# A minibinder for a LysR family regulator

The target is a DNA-binding transcriptional regulator of the LysR family from Actinomycetes, possibly represented here by a single domain.

Target sequence: MHELTTASQLAKLRAEELDVGLVRHPCDTVGLESSEVVHRRLGVVLPAGHRAAGQEVVRLRSLDGSPLVIFPREMAPRLYDHMLEACRDNGFLPGAIRHARNPHFVHGLVMSGLGAHLNEEPYDELPAGLVWRPIDEPWLTWSTSAVWLPVQGGEVATAFAAAALAGLREVGHA

Starting binder, 65 residues: RPRRMRRLLRSPSGSEYPVDLEIFVDDDGYTLFRLTMTDPDGDTWSLVTALDSPPYASLRRRRAR

The two are predicted to dock like this:
């Protein structure tokens, strides 16, 4: 299975090599049609020994100076910049930035570096020694929509996009 | 633990689209969301995305050939 990043999906949609994309905002959607947006609130994955791990809800400023583990910028450049800007504007200046995309590697970097990783609540158990805590900035979300070229927006593609978004709304709800 | 749901989508034109949705964790630790739909012509549409990795989605229409 080839990984299709937001950046690569946008490129493939414009080249007519993809019928419908599922992308996270902010991203460049010039010339594309899009669905409504599904928002999922973020939290932070921390080592259990991190100074902020004892808080039930973590403010971004409580992470100040911690290493940040985040996906590589080329996967979604505008989302990447948005995430770093949100951290900075809310009092969290990362002490180091580490890039990883594989969840196992992300968890290893968080554990070994006493770092922080921003993500939605995990669907499955985290490895021993890691915890997830919601952040106190409710506007910082994974914000996802379906996108397509207007010429490719037929009934079937539109129905499929609607089904995908309905499924995303139900994910993570017990 | 995998979670699976089946639904029947109805278009404005009255066409019915069986939809199968699955959520699972793969061997690399990605939480994947898979959606499969069959259109009235018998073509299969599929999407797989990683919910815990921000820019990961794939939508393919698969024909019989």
């Amino acid at each position: 299975m080839h990984e299709l990043t937001t950046a690569s999906q946008l490129a493939k949609l414009r080249a007519e090599e993809l019928d419908v994309g599922l992308v996270r905002h902010p991203c460049d959607t010039v010339g594309l049609e899009s669905s409504e947006v599904v928002h999922r609130r973020l939290g932070v994955v921390l080592p259990a020994g991190h100074r902020a791990a004892g808080q039930e809800v973590v403010r971004l400023r409580s992470l100040d100076g911690s290493p940040l583990v985040i996906f590589p910028r080329e996967m979604a450049p505008r989302l990447y910049d948005h995430m770093l800007e949100a951290c900075r504007d809310n009092g969290f200046l990362p002490g180091a930035i580490r890039h990883a995309r594989n969840p196992h590697f992300v968890h290893g970097l968080v554990m070994s570096g006493l770092g922080a990783h921003l993500n939605e609540e995990p669907y499955d158990e985290l490895p021993a020694g890691l915890v997830w805590r919601p952040i106190d900035e409710p506007w910082l979300t994974w914000s996802t929509s379906a996108v397509w070229l207007p010429v490719q927006g037929g009934e079937v593609a539109t129905a499929f996009a609607a089904a995908a978004l309905a499924g995303l709304r139900e994910v993570g709800h017990a | 633990r995998p979670r699976r749901m089946r639904r029947l989508l109805r278009s404005p034109s009255g066409s019915e689209y069986p939809v199968d949705l699955e959520i699972f964790v793969d061997d690399d630790g990605y939480t994947l969301f898979r959606l499969t739909m069959t259109d009235p012509d018998g073509d299969t549409w599929s999407l797989v995305t990683a919910l815990d990795s921000p820019p990961y989605a794939s939508l393919r229409r698969r024909r019989a050939r």

The site centres on a target helix running from E155 to V171, across which the binder lays its strands. Binder loops reach toward target R24, P103 and Y123, and its fifth strand runs beside the target's N-terminus. Every structure described here, and every gain, loss or lack of effect, is computed rather than measured.

Changes always name binder residues, and each step is made on, and compared with, the best design so far.

## The outer strands and the helix face

Step 1 is M5→E + Y56→D. M5, in the first strand, rests against target E170, and Y56, in the fifth, against target E3. The model expects binding to hold, and the starting design stays. E5 finds no lasting partner, while D56 forms a salt bridge with target R101 but lies near the like-charged E3, effects that may cancel.

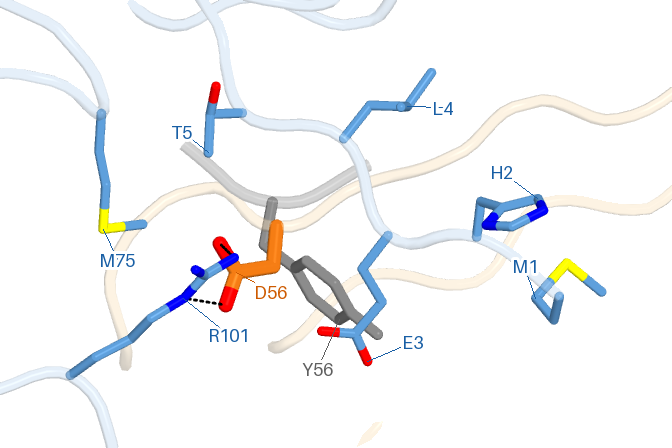
Y56→D near target E3 and R101, with the old side chain gray, the new one orange and target residues blue. Dashes in these pictures mark polar contacts in a single prediction; the text follows the consensus of the predictions, so the two can differ.

Step 2 is L51→D + L59→Q. Loop residue L51 touches target V171 and makes a backbone hydrogen bond to R24; L59, in the fifth strand, has no stable contact. Affinity is probably no different, so neither is kept. D51 gives up both interactions, perhaps offset by Q59 reaching target L18 and V20.

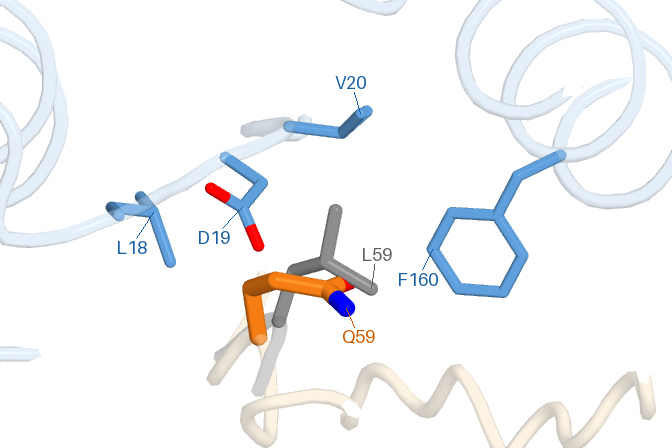
L59→Q beside target L18, D19 and V20.

Step 3 is F33→L + L59→E. F33, in the third strand, covers target A164, G167 and L168, while L59 still lacks a partner. The pair greatly strengthens predicted binding and is carried forward. L33 sits over G167, E59 only skims the target's N-terminus, and binder R1 and P2 gain hydrogen bonds to target Y123. A smaller side chain may let the sheet settle against the helix, though neither change is tested alone.

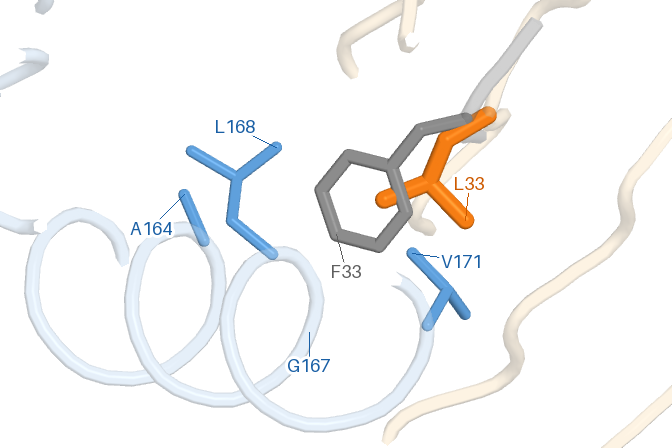
F33→L facing target A164, G167 and L168.

Step 4 is D28→A + L35→F + D52→E + S58→T. In the loops, D28 touches target N102 and the D52 backbone bonds to N119. Third-strand L35 covers target F160, A163 and A164, and S58 grazes the N-terminus. Were these adopted, the target would be held far more weakly, by prediction, so they are dropped. A28 and T58 alter little, E52 loses the hydrogen bond, and F35 shifts toward G167. Its ring may crowd the helix, but the causes cannot be separated.

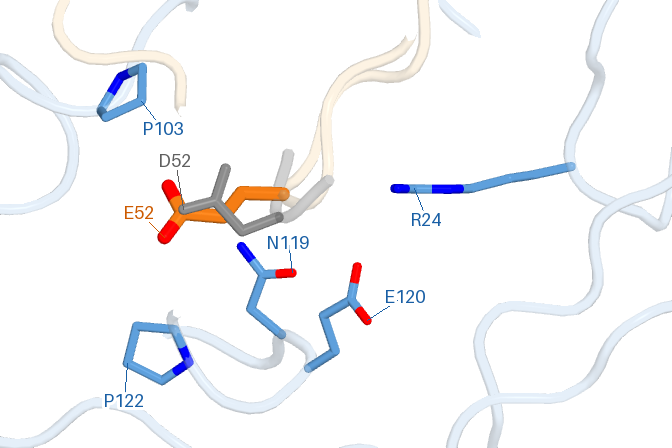
D52→E near target N119, E120 and P122.

## The contacts around target Y123 and E3

Step 5 is R1→M + Y56→R. R1 lies against target Y123 and A174 and bonds to the Y123 backbone; Y56 touches target E3. The model expects binding to fall sharply, and the pair is discarded. R56 gains a salt bridge with E3, but M1 hardly reaches Y123, and binder P2 and R3 lose their links to target Y123 and D124.

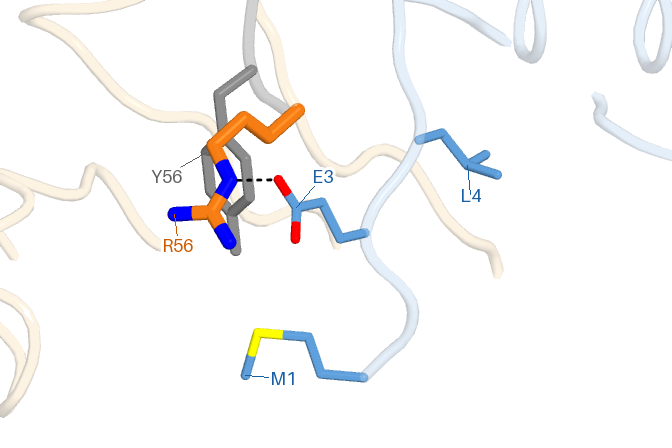
Y56→R beside target M1, E3 and L4.

Step 6 is I23→L + Y56→R. I23, in the second strand, contacts target Y123 and V171, and Y56 adjoins E3. A large loss of affinity is again predicted, and neither is kept. L23 largely withdraws and the binder's N-terminal links break. The shared arginine is a suspect despite its salt bridge, but it has a different companion each time.

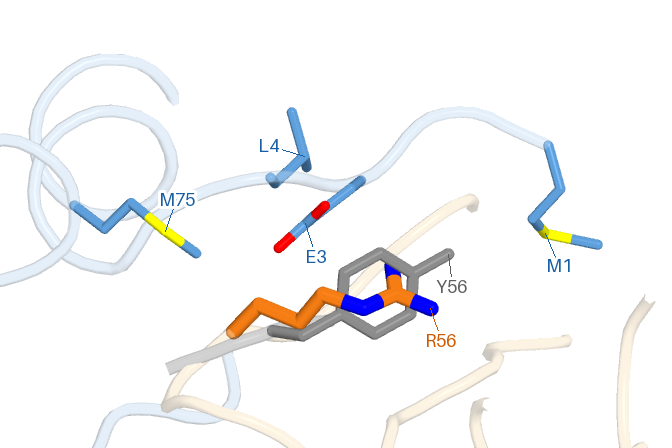
Y56→R near target E3, L4 and M75.

Step 7 is R1→M + D52→N, at the residues bonded to target Y123 and N119 respectively. This leaves modelled binding as it is and is not retained. N52 preserves the backbone bond, while M1 disengages and the P2 and R3 links vanish again. Losing those links therefore seems insufficient to explain the two preceding falls.

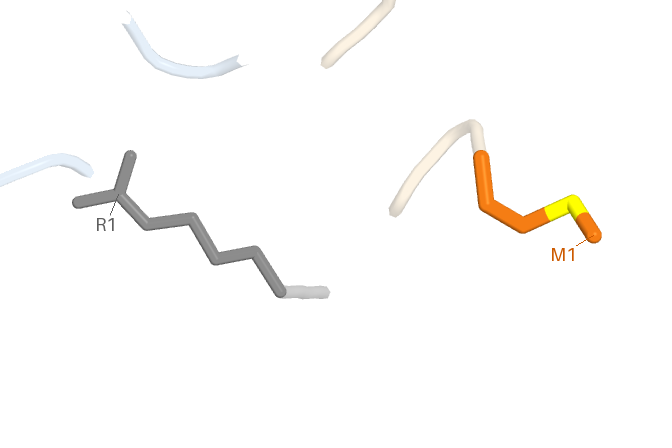
R1→M, with the old binder laid onto the new pose and no target residue close enough to draw.

## The helix's acidic end and the adjoining hydrophobic patch

Step 8 is S15→N + D52→N. S15, in the second strand, hydrogen-bonds to target E155, and the D52 backbone to N119. With both adopted, the target is predicted to be held more tightly, making this the best design so far. Both bonds persist, and N15 also rests against E155. Since D52→N brought no gain in step 7, the longer amide at position 15 is the likelier contributor, although that comparison includes R1→M.

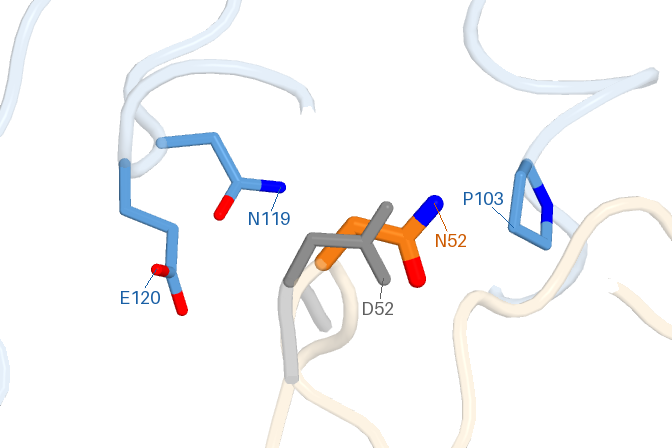
D52→N near target P103, N119 and E120.

Step 9 is R1→L + L35→V + V48→T + R60→F. R1 now only brushes target Y123, L35 covers F160, A163 and A164, fourth-strand V48 has no lasting contact, and fifth-strand R60 grazes H2. The model expects binding to rise, and all four are carried forward. L1 meets Y123, V35 keeps both alanines, and T48 remains unengaged. F60 nestles against target L18, V20 and F160. Covering this hydrophobic patch is a plausible source of the gain, though it is not isolated.

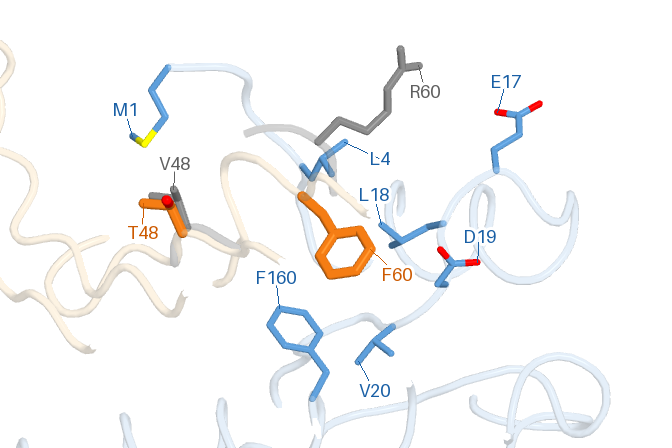
R60→F and V48→T, with target M1, L18, V20 and F160.

## The fourth strand and its following loop

Step 10 is W45→A + S53→F. W45 spans target D19, V156, A157 and F160, while loop residue S53 lies loosely near R24, R101 and N119. Affinity probably falls, so the pair is set aside. F53 gains contacts with target F71, R101, N102, P103 and V106, but A45 retains only F160, and binder Y17 and D39 lose V156. Removing the broad indole probably costs more than the new ring supplies.

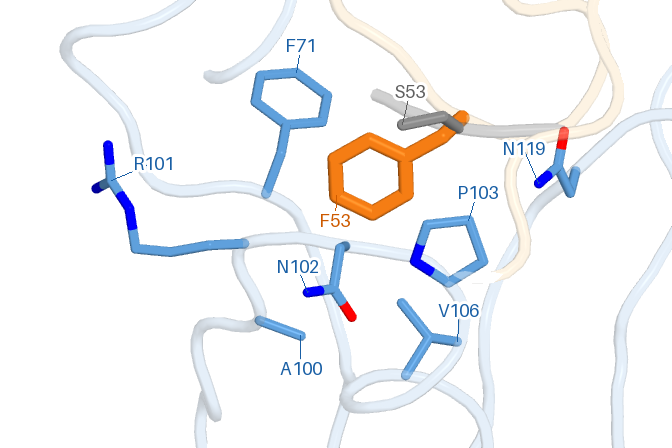
S53→F among target F71, R101, P103 and V106.

Step 11 is S46→D + E59→D. S46 lightly touches target F160, and E59 skims H2 and L4. The pair greatly weakens predicted binding and is dropped. The model cannot place this binder reliably, so contacts offer no explanation. A carboxylate near the hydrophobic F160 could be costly, but that is conjecture.

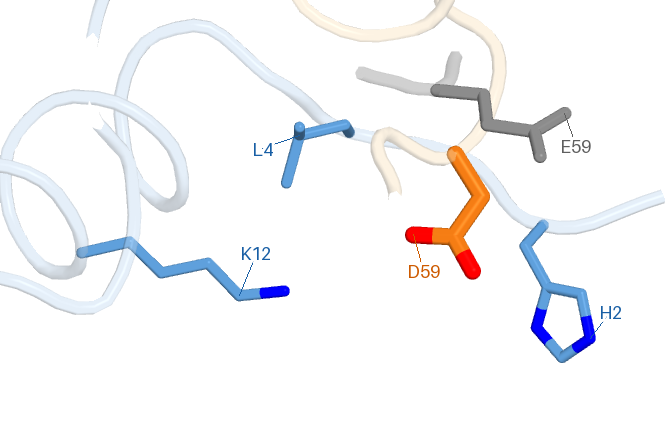
E59→D with target H2, L4 and K12.

Step 12 is L47→M + S53→F. L47 contacts target L22 and F160, and S53 is only loosely engaged. With these changes the target would be held about equally tightly in the model, so neither is kept. M47 adds target V20, and F53 again settles by F71 and P103. The ring thus appears tolerable, which points to W45→A as the liability in step 10.

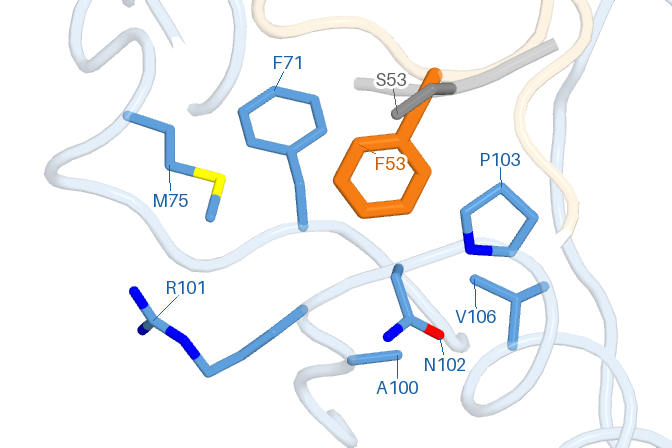
S53→F beside target F71, M75 and P103.

## The third and fifth strands

Step 13 is Y30→F + D39→Q, both in the third strand. Y30 touches target M1 and P103, and D39 touches V156. The model expects binding to hold, and the design stays unchanged. F30 keeps P103 and Q39 keeps V156, suggesting that neither the hydroxyl nor the charge is essential.

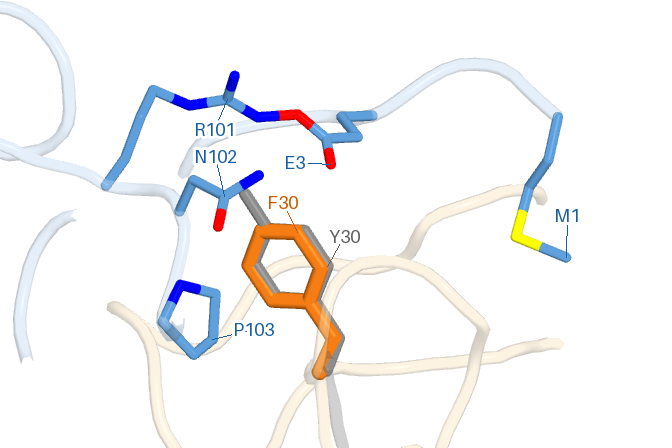
Y30→F near target M1, R101 and P103.

Step 14 is D28→Y + F60→Y. The D28 backbone bonds to target H104, and F60 covers L18, V20 and F160. Affinity is probably much the same, and the pair is not retained. Y28 still bonds through its backbone, while Y60 keeps only L18, so full coverage of the patch may be unnecessary.

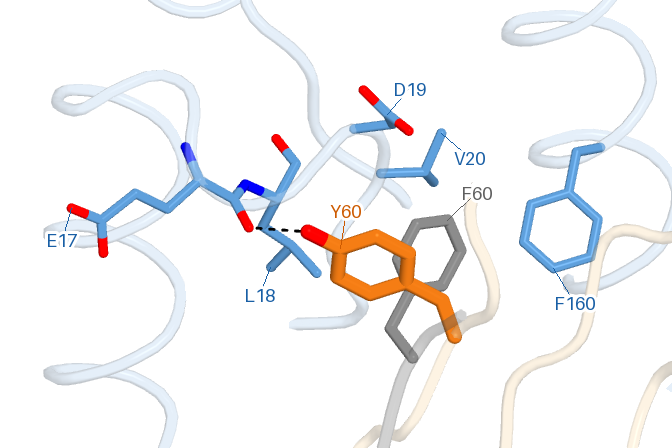
F60→Y by target L18, V20 and F160.

Step 15 is M37→A + E59→Q. Third-strand M37 rests on target A159 and F160, and E59 skims the N-terminus. Predicted binding is greatly weakened, and both are dropped. A37 loses A159, possibly leaving a gap over the helix. Q59 remains peripheral, yet both replacements of E59 accompany large losses, so the glutamate may matter in a way its contacts do not show.

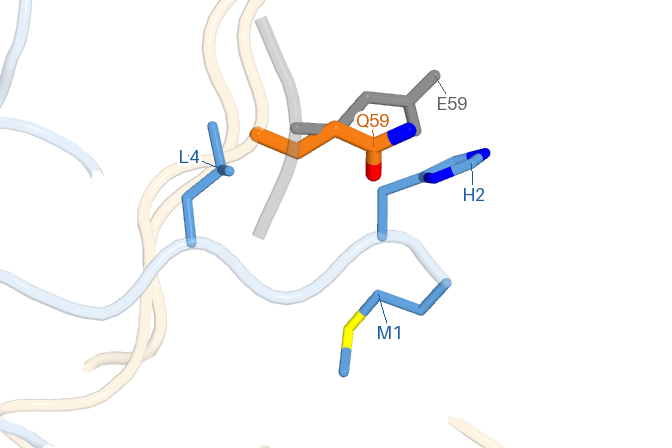
E59→Q near target M1, H2 and L4.

Step 16 is D28→E + Y56→R. D28 bonds to target H104 through its backbone, and Y56 now only grazes L4, T5, T6 and Q9. Should these be adopted, the model has the target held just as tightly, so the best design so far stands. E28 loses the bond, while R56 touches target M75 and forms a salt bridge with E3. The arginine's effect apparently depends on the surrounding design.

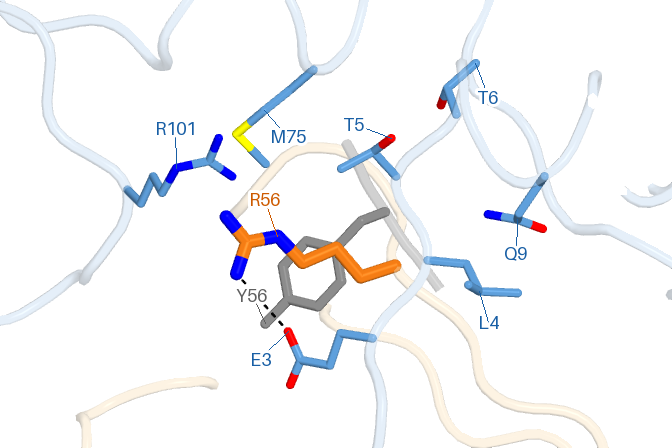
Y56→R among target E3, T6, Q9 and M75.

## What the target asks of a binder

The best design overall comes from step 9 and combines R1→L + S15→N + F33→L + L35→V + V48→T + D52→N + L59→E + R60→F. It is predicted to bind far more strongly than the start, with a confidently modelled interface.

Final sequence: LPRRMRRLLRSPSGNEYPVDLEIFVDDDGYTLLRVTMTDPDGDTWSLTTALNSPPYASEFRRRAR

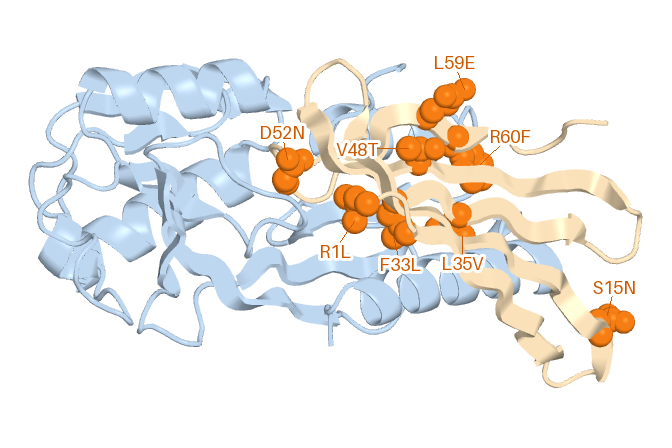
The final complex, with the target pale blue, the binder pale orange and side chains that differ from the start as orange spheres.

The predictions favor a hydrophobic sheet fitted to the target helix. Compact aliphatic side chains at binder positions 33 and 35 face target A163, A164 and G167, while the larger M37, W45 and L47 surround F160. An aromatic at 60 reaches the patch at target L18, and I23 lies against Y123 and V171.

Around this core, the favored design offers hydrogen bonds to target E155 from S11, S13, N15 and Y17, and salt bridges from R7 to target E170 and R62 to target D19. Backbone bonds at positions 28, 51, 52 and 57 line the edges, and glutamate is the best-supported choice at 59.

The predictions caution against alanine at 37 or 45, phenylalanine at 35, leucine at 23 and aspartate at 46, although each was tried only alongside other changes. Extra contacts from an aromatic at 53 or a salt bridge at 56 bring no predicted gain in the combinations tried.